# Minibinder Edits Against an Archaeal Serine/Threonine-Protein Phosphatase

The target is a serine/threonine-protein phosphatase from Candidatus Aenigmatarchaeota archaeon. All structures and binding outcomes here are computed predictions, and no experiment stands behind them.

Target sequence: MRVLCFGKSVQGRDHLENEDGFLIDEKLRLFAVADGVSEPKGGKEASQKVLKYLKESFEGDLKKAFEEANKKFVKEKEKNFFEGYCTLSAVHIKEKFLEACNVGDSPIFLFRDKEIESLGFIDKMLGTSVLTQAMGEEFIRVHETKKELKAGDWVLIATDGITDVLSEKEILKIIENFEDVKKVCEKIIEEAEKKISFYNDDKTLIVIKVSE

Starting binder sequence: NKILSKIIDIIIDILIDIIVELLYELERKKEENGGEEDEEDEEIEDILMDILQFLRTIKWARGGGFKRRKR

## Asp50→Pro with Lys70→Arg

The first candidate changed two binder residues of the starting design. Asp50, in the second helix, formed a salt bridge with target Arg141. Lys70, in the C-terminal tail, formed salt bridges with target Asp105 and Asp160.

Following Asp50→Pro and Lys70→Arg, binding to the target was predicted to be reduced, so the starting design stayed the running best. The model could not place this variant reliably, and its new contacts cannot be read. Proline tends to disrupt helices and carries no charge to offer Arg141, which may explain the drop, but the two mutations were not separated.

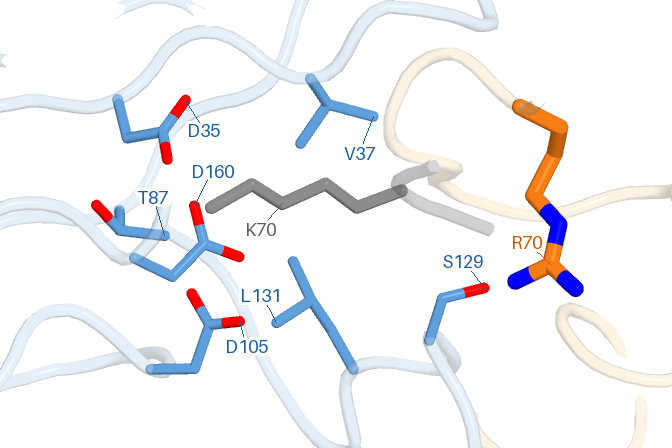
The Lys70→Arg mutation, with the old side chain gray, the new one orange and target residues including Asp105 and Asp160 blue; the variant is laid onto the earlier design's pose. In every panel, a dashed line is a polar contact in that particular model; the description keeps to bonds found in a majority of the models.

## Arg69→Met

This mutation was made in the binder's tail, where Arg69 only grazed target Glu39.

The Arg69→Met variant was predicted to associate with the target as readily as the running best, and the starting design was kept. Met69 lay against target Ser38 and Tyr199, and its backbone hydrogen-bonded to both. Nearby, binder Trp60 gave up its contacts with target Val37 and Tyr85 and touched Val130 instead. Gains offset by losses would fit a neutral call, though the contacts do not prove it.

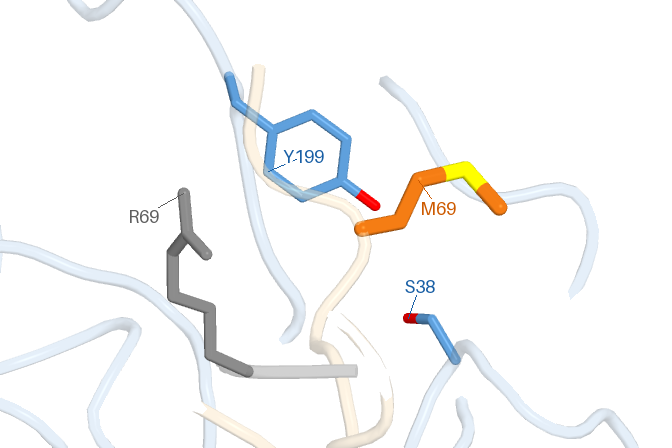
The Arg69→Met mutation near target Ser38 and Tyr199, with the old binder laid onto the new pose.

## Lys67→Leu with Arg68→Val

Two neighboring tail residues of the binder were changed together. In the starting design, neither Lys67 nor Arg68 held a steady contact with the target.

Lys67→Leu and Arg68→Val were evaluated for their effect on binding to the target, and the predicted call was unfavorable. The starting design remained the running best. The variant had no dependable pose, so contacts offer no direct explanation. One possibility is that removing two positive charges weakened the tail's general attraction to an acidic part of the target.

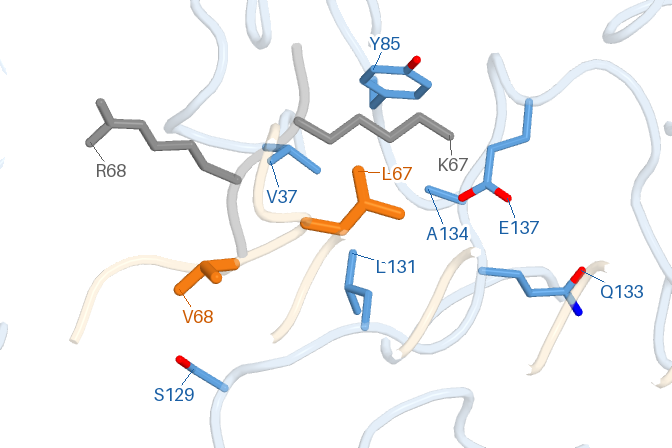
The Lys67→Leu and Arg68→Val mutations, shown with target residues including Val37, Tyr85, Leu131 and Glu137; the variant is laid onto the earlier design's pose.

## Ala61→Lys with Arg71→Pro

Ala61, near the end of the binder's second helix, touched target Val130. Arg71, the last residue of the chain, had no steady partner.

Benchmarked against the running best, the Ala61→Lys and Arg71→Pro variant was predicted to rank equally for binding, and the starting design was retained. Lys61 found no lasting contact, while Pro71 settled against target Tyr199. Binder Trp60 also shifted, leaving target Val37 and Tyr85 for Met125, Thr128 and Val130. The small nonpolar contact lost at position 61 may have been balanced by these changes.

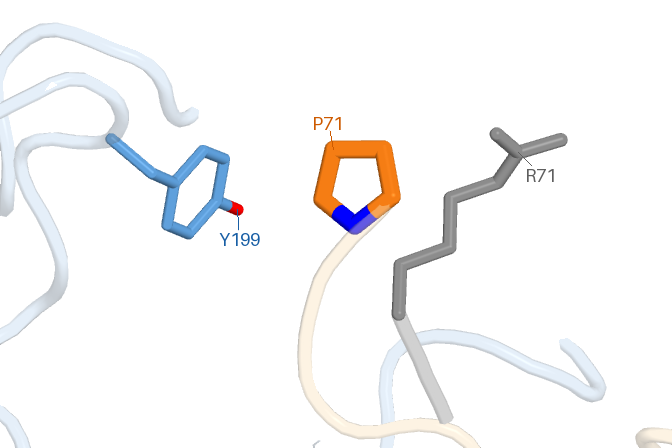
The Arg71→Pro mutation beside target Tyr199, with the old binder laid onto the new pose.

## Asp50→Pro with Lys70→Glu

Asp50→Pro was tried again, this time with a different partner. As before, binder Asp50 paired with target Arg141, and binder Lys70 with target Asp105 and Asp160.

This binder carrying Asp50→Pro and Lys70→Glu was predicted to underperform the running best in binding the target, and the starting design stayed in place. No reliable pose emerged. A negative Glu70 would be expected to repel the acidic residues that Lys70 had paired with, but proline was present as well, so the share of each mutation is unknown.

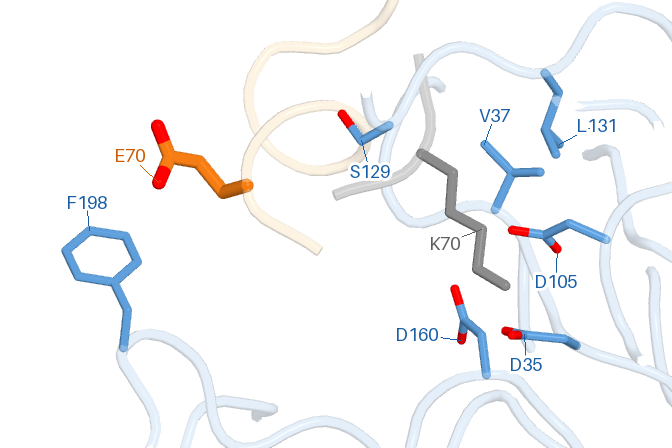
The Lys70→Glu mutation among target residues including Asp35, Asp105 and Asp160, with the variant laid onto the earlier design's pose.

## Val20→Lys with Trp60→Arg

This candidate changed one residue in each binder helix. Val20, in the first, lay against target Glu138. Trp60, in the second, touched target Val37, Pro40 and Tyr85 and hydrogen-bonded to Glu137.

Following Val20→Lys and Trp60→Arg, binding to the target was predicted to be enhanced, and the double mutant became the running best. Lys20 formed a salt bridge with target Glu138 and also touched Phe139. Arg60 formed a salt bridge with target Glu137 and hydrogen-bonded to the backbone of Thr132. New positive charges facing two target glutamates are a plausible reason, though the pair was only tested together.

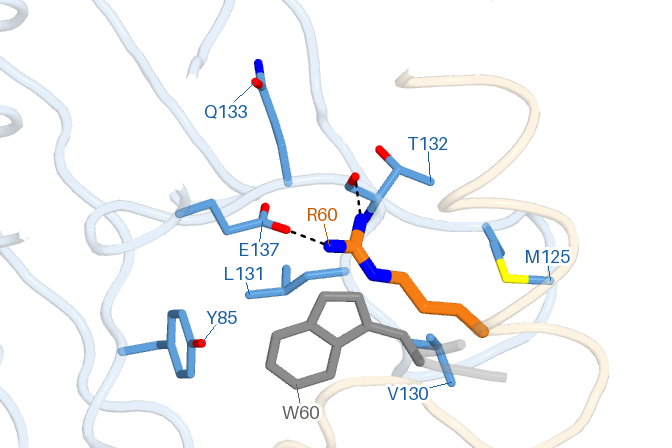
The Trp60→Arg mutation, shown with target residues including Tyr85, Thr132 and Glu137.

## Arg68→Lys

In the new running best, Arg68 of the binder's tail was well engaged. It formed salt bridges with target Asp35, Asp105 and Asp160, lay against Asp35 and Ser129, and made a backbone hydrogen bond to Ser38.

The Arg68→Lys variant was predicted to associate with the target as readily as the running best, so the Val20→Lys and Trp60→Arg design was carried forward unchanged. Lys68 kept all three salt bridges and the bond to Ser38, and its backbone gained a hydrogen bond with target Ser129. The preserved positive charge likely accounts for the small effect.

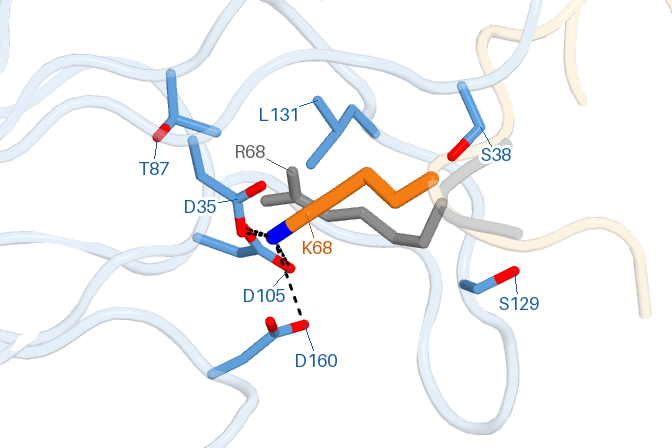
The Arg68→Lys mutation among target residues including Asp35, Ser38, Asp105 and Asp160.

## Met49→Tyr with Phe66→Ile

Binder Met49, in the second helix, lay against target Phe139, Ile140 and Arg141. Binder Phe66, in the tail, filled a largely nonpolar site made by target Val37, Pro40, Tyr85, Leu131, Ala134 and Glu137.

Met49→Tyr and Phe66→Ile were evaluated for their effect on binding to the target, and the predicted call was unfavorable. The running best did not change. Without a trustworthy pose, the loss cannot be traced to particular contacts or to either mutation. Ile66 is nonpolar but lacks phenylalanine's aromatic ring, and Tyr49 is bulkier than methionine; either change could have mattered.

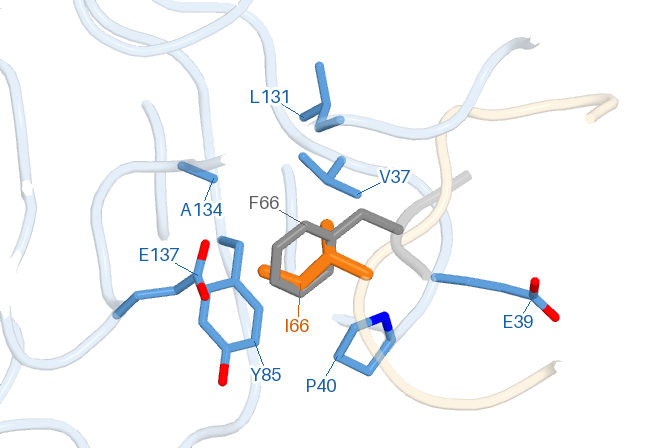
The Phe66→Ile mutation, shown with target residues including Val37, Tyr85, Leu131 and Ala134.

## Phe66→Leu with Lys70→Trp

Phe66 was changed again, from the same contacts, alongside Lys70. In this running best, binder Lys70 only brushed target Ser38, Glu39 and Tyr199.

Benchmarked against the running best, the Phe66→Leu and Lys70→Trp variant was predicted to rank equally for binding, so it was not carried forward. Leu66 touched fewer residues, keeping target Tyr85 and Ala134, while its backbone hydrogen-bonded with Glu39 and Leu131. Trp70 lay against target Ser129. Leucine keeps position 66 nonpolar, which may have limited the cost, but compensation from Trp70 cannot be excluded.

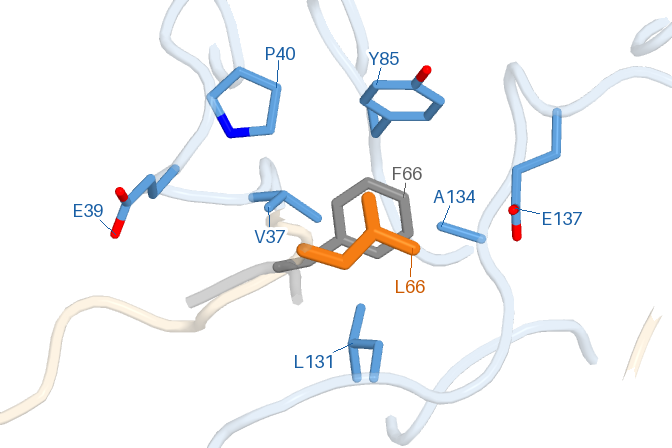
The Phe66→Leu mutation, shown with target residues including Val37, Tyr85, Leu131 and Ala134.

## Leu23→Trp with Tyr24→Val

These adjacent residues sit in the binder's first helix. Leu23 lay against target Phe139. Tyr24 touched Phe139 and Glu138 and hydrogen-bonded to Glu138.

This binder carrying Leu23→Trp and Tyr24→Val was predicted to underperform the running best by a wide margin in binding the target, and the running best stood. The pose was too uncertain to read. Valine cannot make the side-chain hydrogen bond that tyrosine offered Glu138, and tryptophan is much larger than leucine, but the pair leaves their separate effects unresolved.

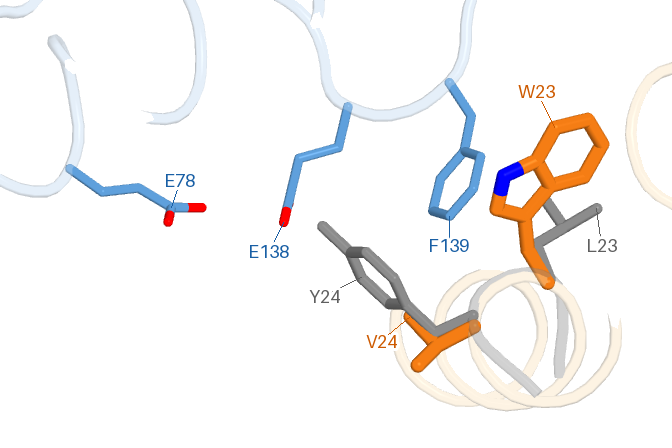
The Leu23→Trp and Tyr24→Val mutations near target Glu78, Glu138 and Phe139, with the variant laid onto the earlier design's pose.

## Gln53→Ile

Binder Gln53, in the second helix, had only marginal contact with target Gln133 and Arg141.

Following Gln53→Ile, binding to the target was predicted to be enhanced, and this single mutation joined Val20→Lys and Trp60→Arg in the running best. Ile53 settled against target Gln133. Elsewhere, binder Leu52 touched Phe139 and binder Thr57 touched Thr132, while binder Arg56 lost its hydrogen bond to the backbone of Glu138. A nonpolar side chain may suit this spot better than an amide that had found no firm polar partner.

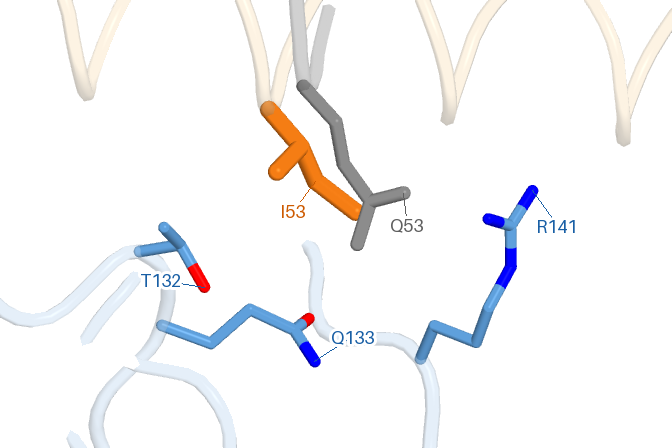
The Gln53→Ile mutation near target Thr132, Gln133 and Arg141.

## Asp46→Glu with Arg56→Trp

Both mutations fell in the binder's second helix. Asp46 made a backbone hydrogen bond to target Arg141. Arg56 formed a salt bridge with target Glu137, lay against it, and hydrogen-bonded to the backbone of Phe139.

The Asp46→Glu and Arg56→Trp variant was predicted to associate far less readily than the running best, which was therefore kept. Glu46 retained the backbone bond and added a salt bridge with Arg141. Trp56 still touched Glu137 but lost both the salt bridge and the hydrogen bond. Placing a bulky, mostly nonpolar ring system beside a glutamate is a likely problem, although Asp46→Glu was not tested alone.

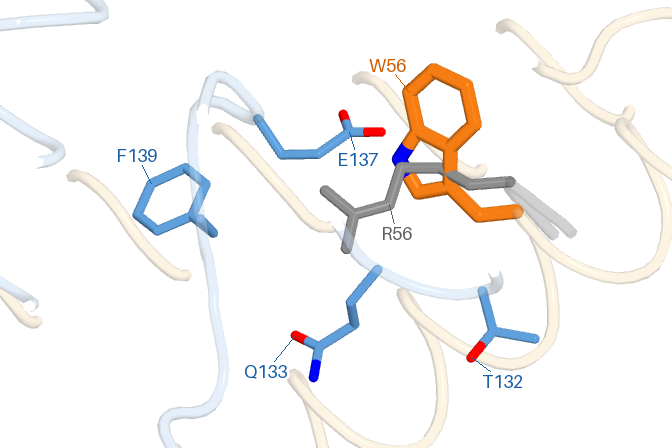
The Arg56→Trp mutation near target Thr132, Gln133, Glu137 and Phe139.

## Arg56→Gln with Gly64→Gln

Position 56 was changed again, from the same Arg56 contacts with target Glu137 and Phe139. Gly64, in the loop after the binder's second helix, had no steady contact.

Arg56→Gln and Gly64→Gln were evaluated for their effect on binding to the target, and the predicted call was strongly favorable. Both mutations entered the running best. Gln56 hydrogen-bonded to target Glu137, while Gln64 still touched nothing steadily. Binder Thr57 gained contact with Met125, and Phe66 with Val37. Gln56 stayed polar without arginine's charge, which may suffice beside Glu137 now that Arg60 also pairs with it. The contacts do not fully explain so large a gain, and Gly64→Gln may have contributed.

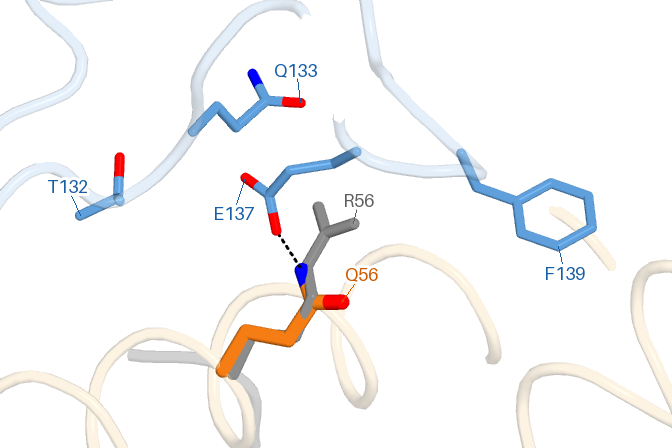
The Arg56→Gln mutation near target Thr132, Gln133, Glu137 and Phe139.

## Lys20→Gln with Ile53→Leu

This candidate altered two positions changed earlier. Binder Lys20 formed a salt bridge with target Glu138 and touched Phe139. Binder Ile53 lay against target Thr132 and Gln133.

Benchmarked against the running best, the Lys20→Gln and Ile53→Leu variant was predicted to rank far lower for binding, and the running best was unchanged. Gln20 kept only Phe139, and Leu53 only Gln133. Binder Lys70 also lost salt bridges with target Asp160 and Asp201. Removing the charge opposite Glu138 is a reasonable suspect, but the mutations were not separated.

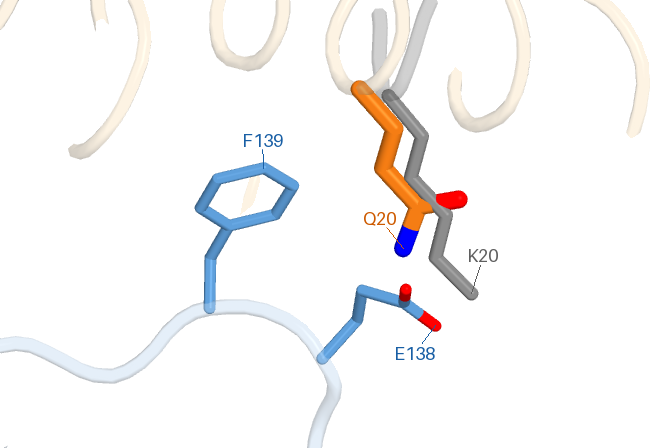
The Lys20→Gln mutation near target Glu138 and Phe139.

## Asp50→Leu

Here Asp50 was changed alone. It still formed its salt bridge with target Arg141.

This binder carrying Asp50→Leu was predicted to underperform the running best by a wide margin in binding the target, so the mutation was not carried forward. Leu50 had no steady contact. Binder Asp46 picked up a salt bridge with Arg141, yet that did not rescue the prediction. The simplest inference is that a nonpolar side chain cannot replace the negative charge opposite Arg141.

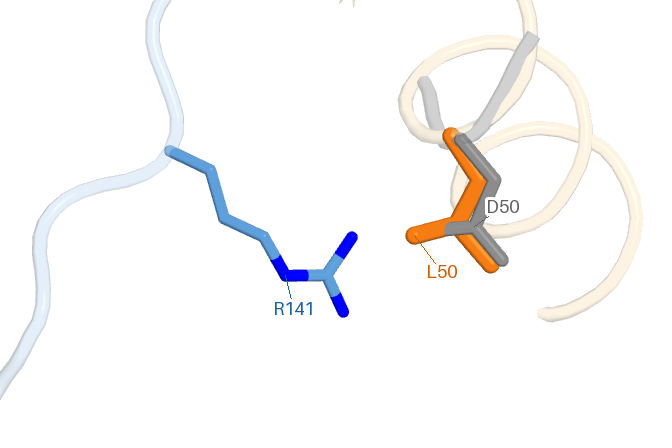
The Asp50→Leu mutation near target Arg141.

## The Best Design

The best candidate overall carried Val20→Lys, Gln53→Ile, Arg56→Gln, Trp60→Arg and Gly64→Gln. It was predicted to bind far better than the starting design; whether it binds in reality is unknown.

Best binder sequence: NKILSKIIDIIIDILIDIIKELLYELERKKEENGGEEDEEDEEIEDILMDILIFLQTIKRARGQGFKRRKR

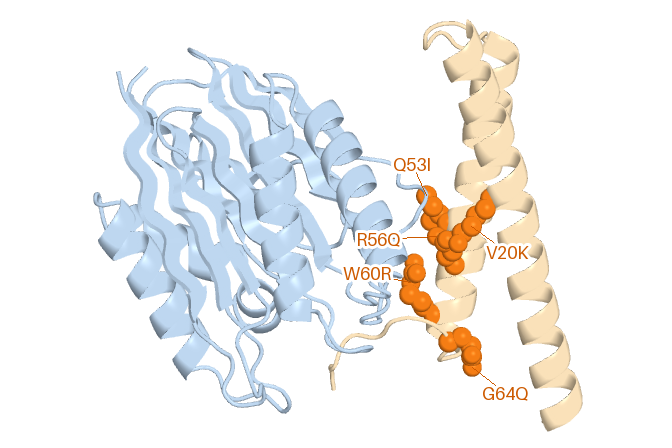
The whole final complex, with the target pale blue, the binder pale orange, and the side chains that differ from the start as orange spheres.

## What This Target Wants from a Binder

The predictions favor charges matched to the target's own. On the binder's helices, position 50 needs a negative side chain for target Arg141; the leucine swap, tested alone, is the clearest evidence. Positions 20 and 60 appear to suit positive residues facing Glu138 and Glu137, though their gain came as a pair. Position 56 seems to favor a polar side chain that can hydrogen-bond to Glu137, with glutamine predicted well and tryptophan poorly, each alongside another mutation.

Nonpolar contacts matter too. Isoleucine at position 53 was favored over glutamine in a clean test. Leu23, Tyr24 and Met49 meet the region around target Phe139, and changes there came with losses, though always in pairs. Position 66 faces a mostly nonpolar site; phenylalanine is the safest choice, and leucine may be tolerated.

In the tail, position 68 suits a positive charge near target Asp35, Asp105 and Asp160, and lysine served as well as arginine. Lys70 also reaches acidic residues in the final model, but its mutations never isolated its importance.

The predictions advise against removing the negative charge at position 50, putting proline there, or placing tryptophan at position 56. They also urge caution about stripping positive charge from position 20 or from positions 67 and 68 together.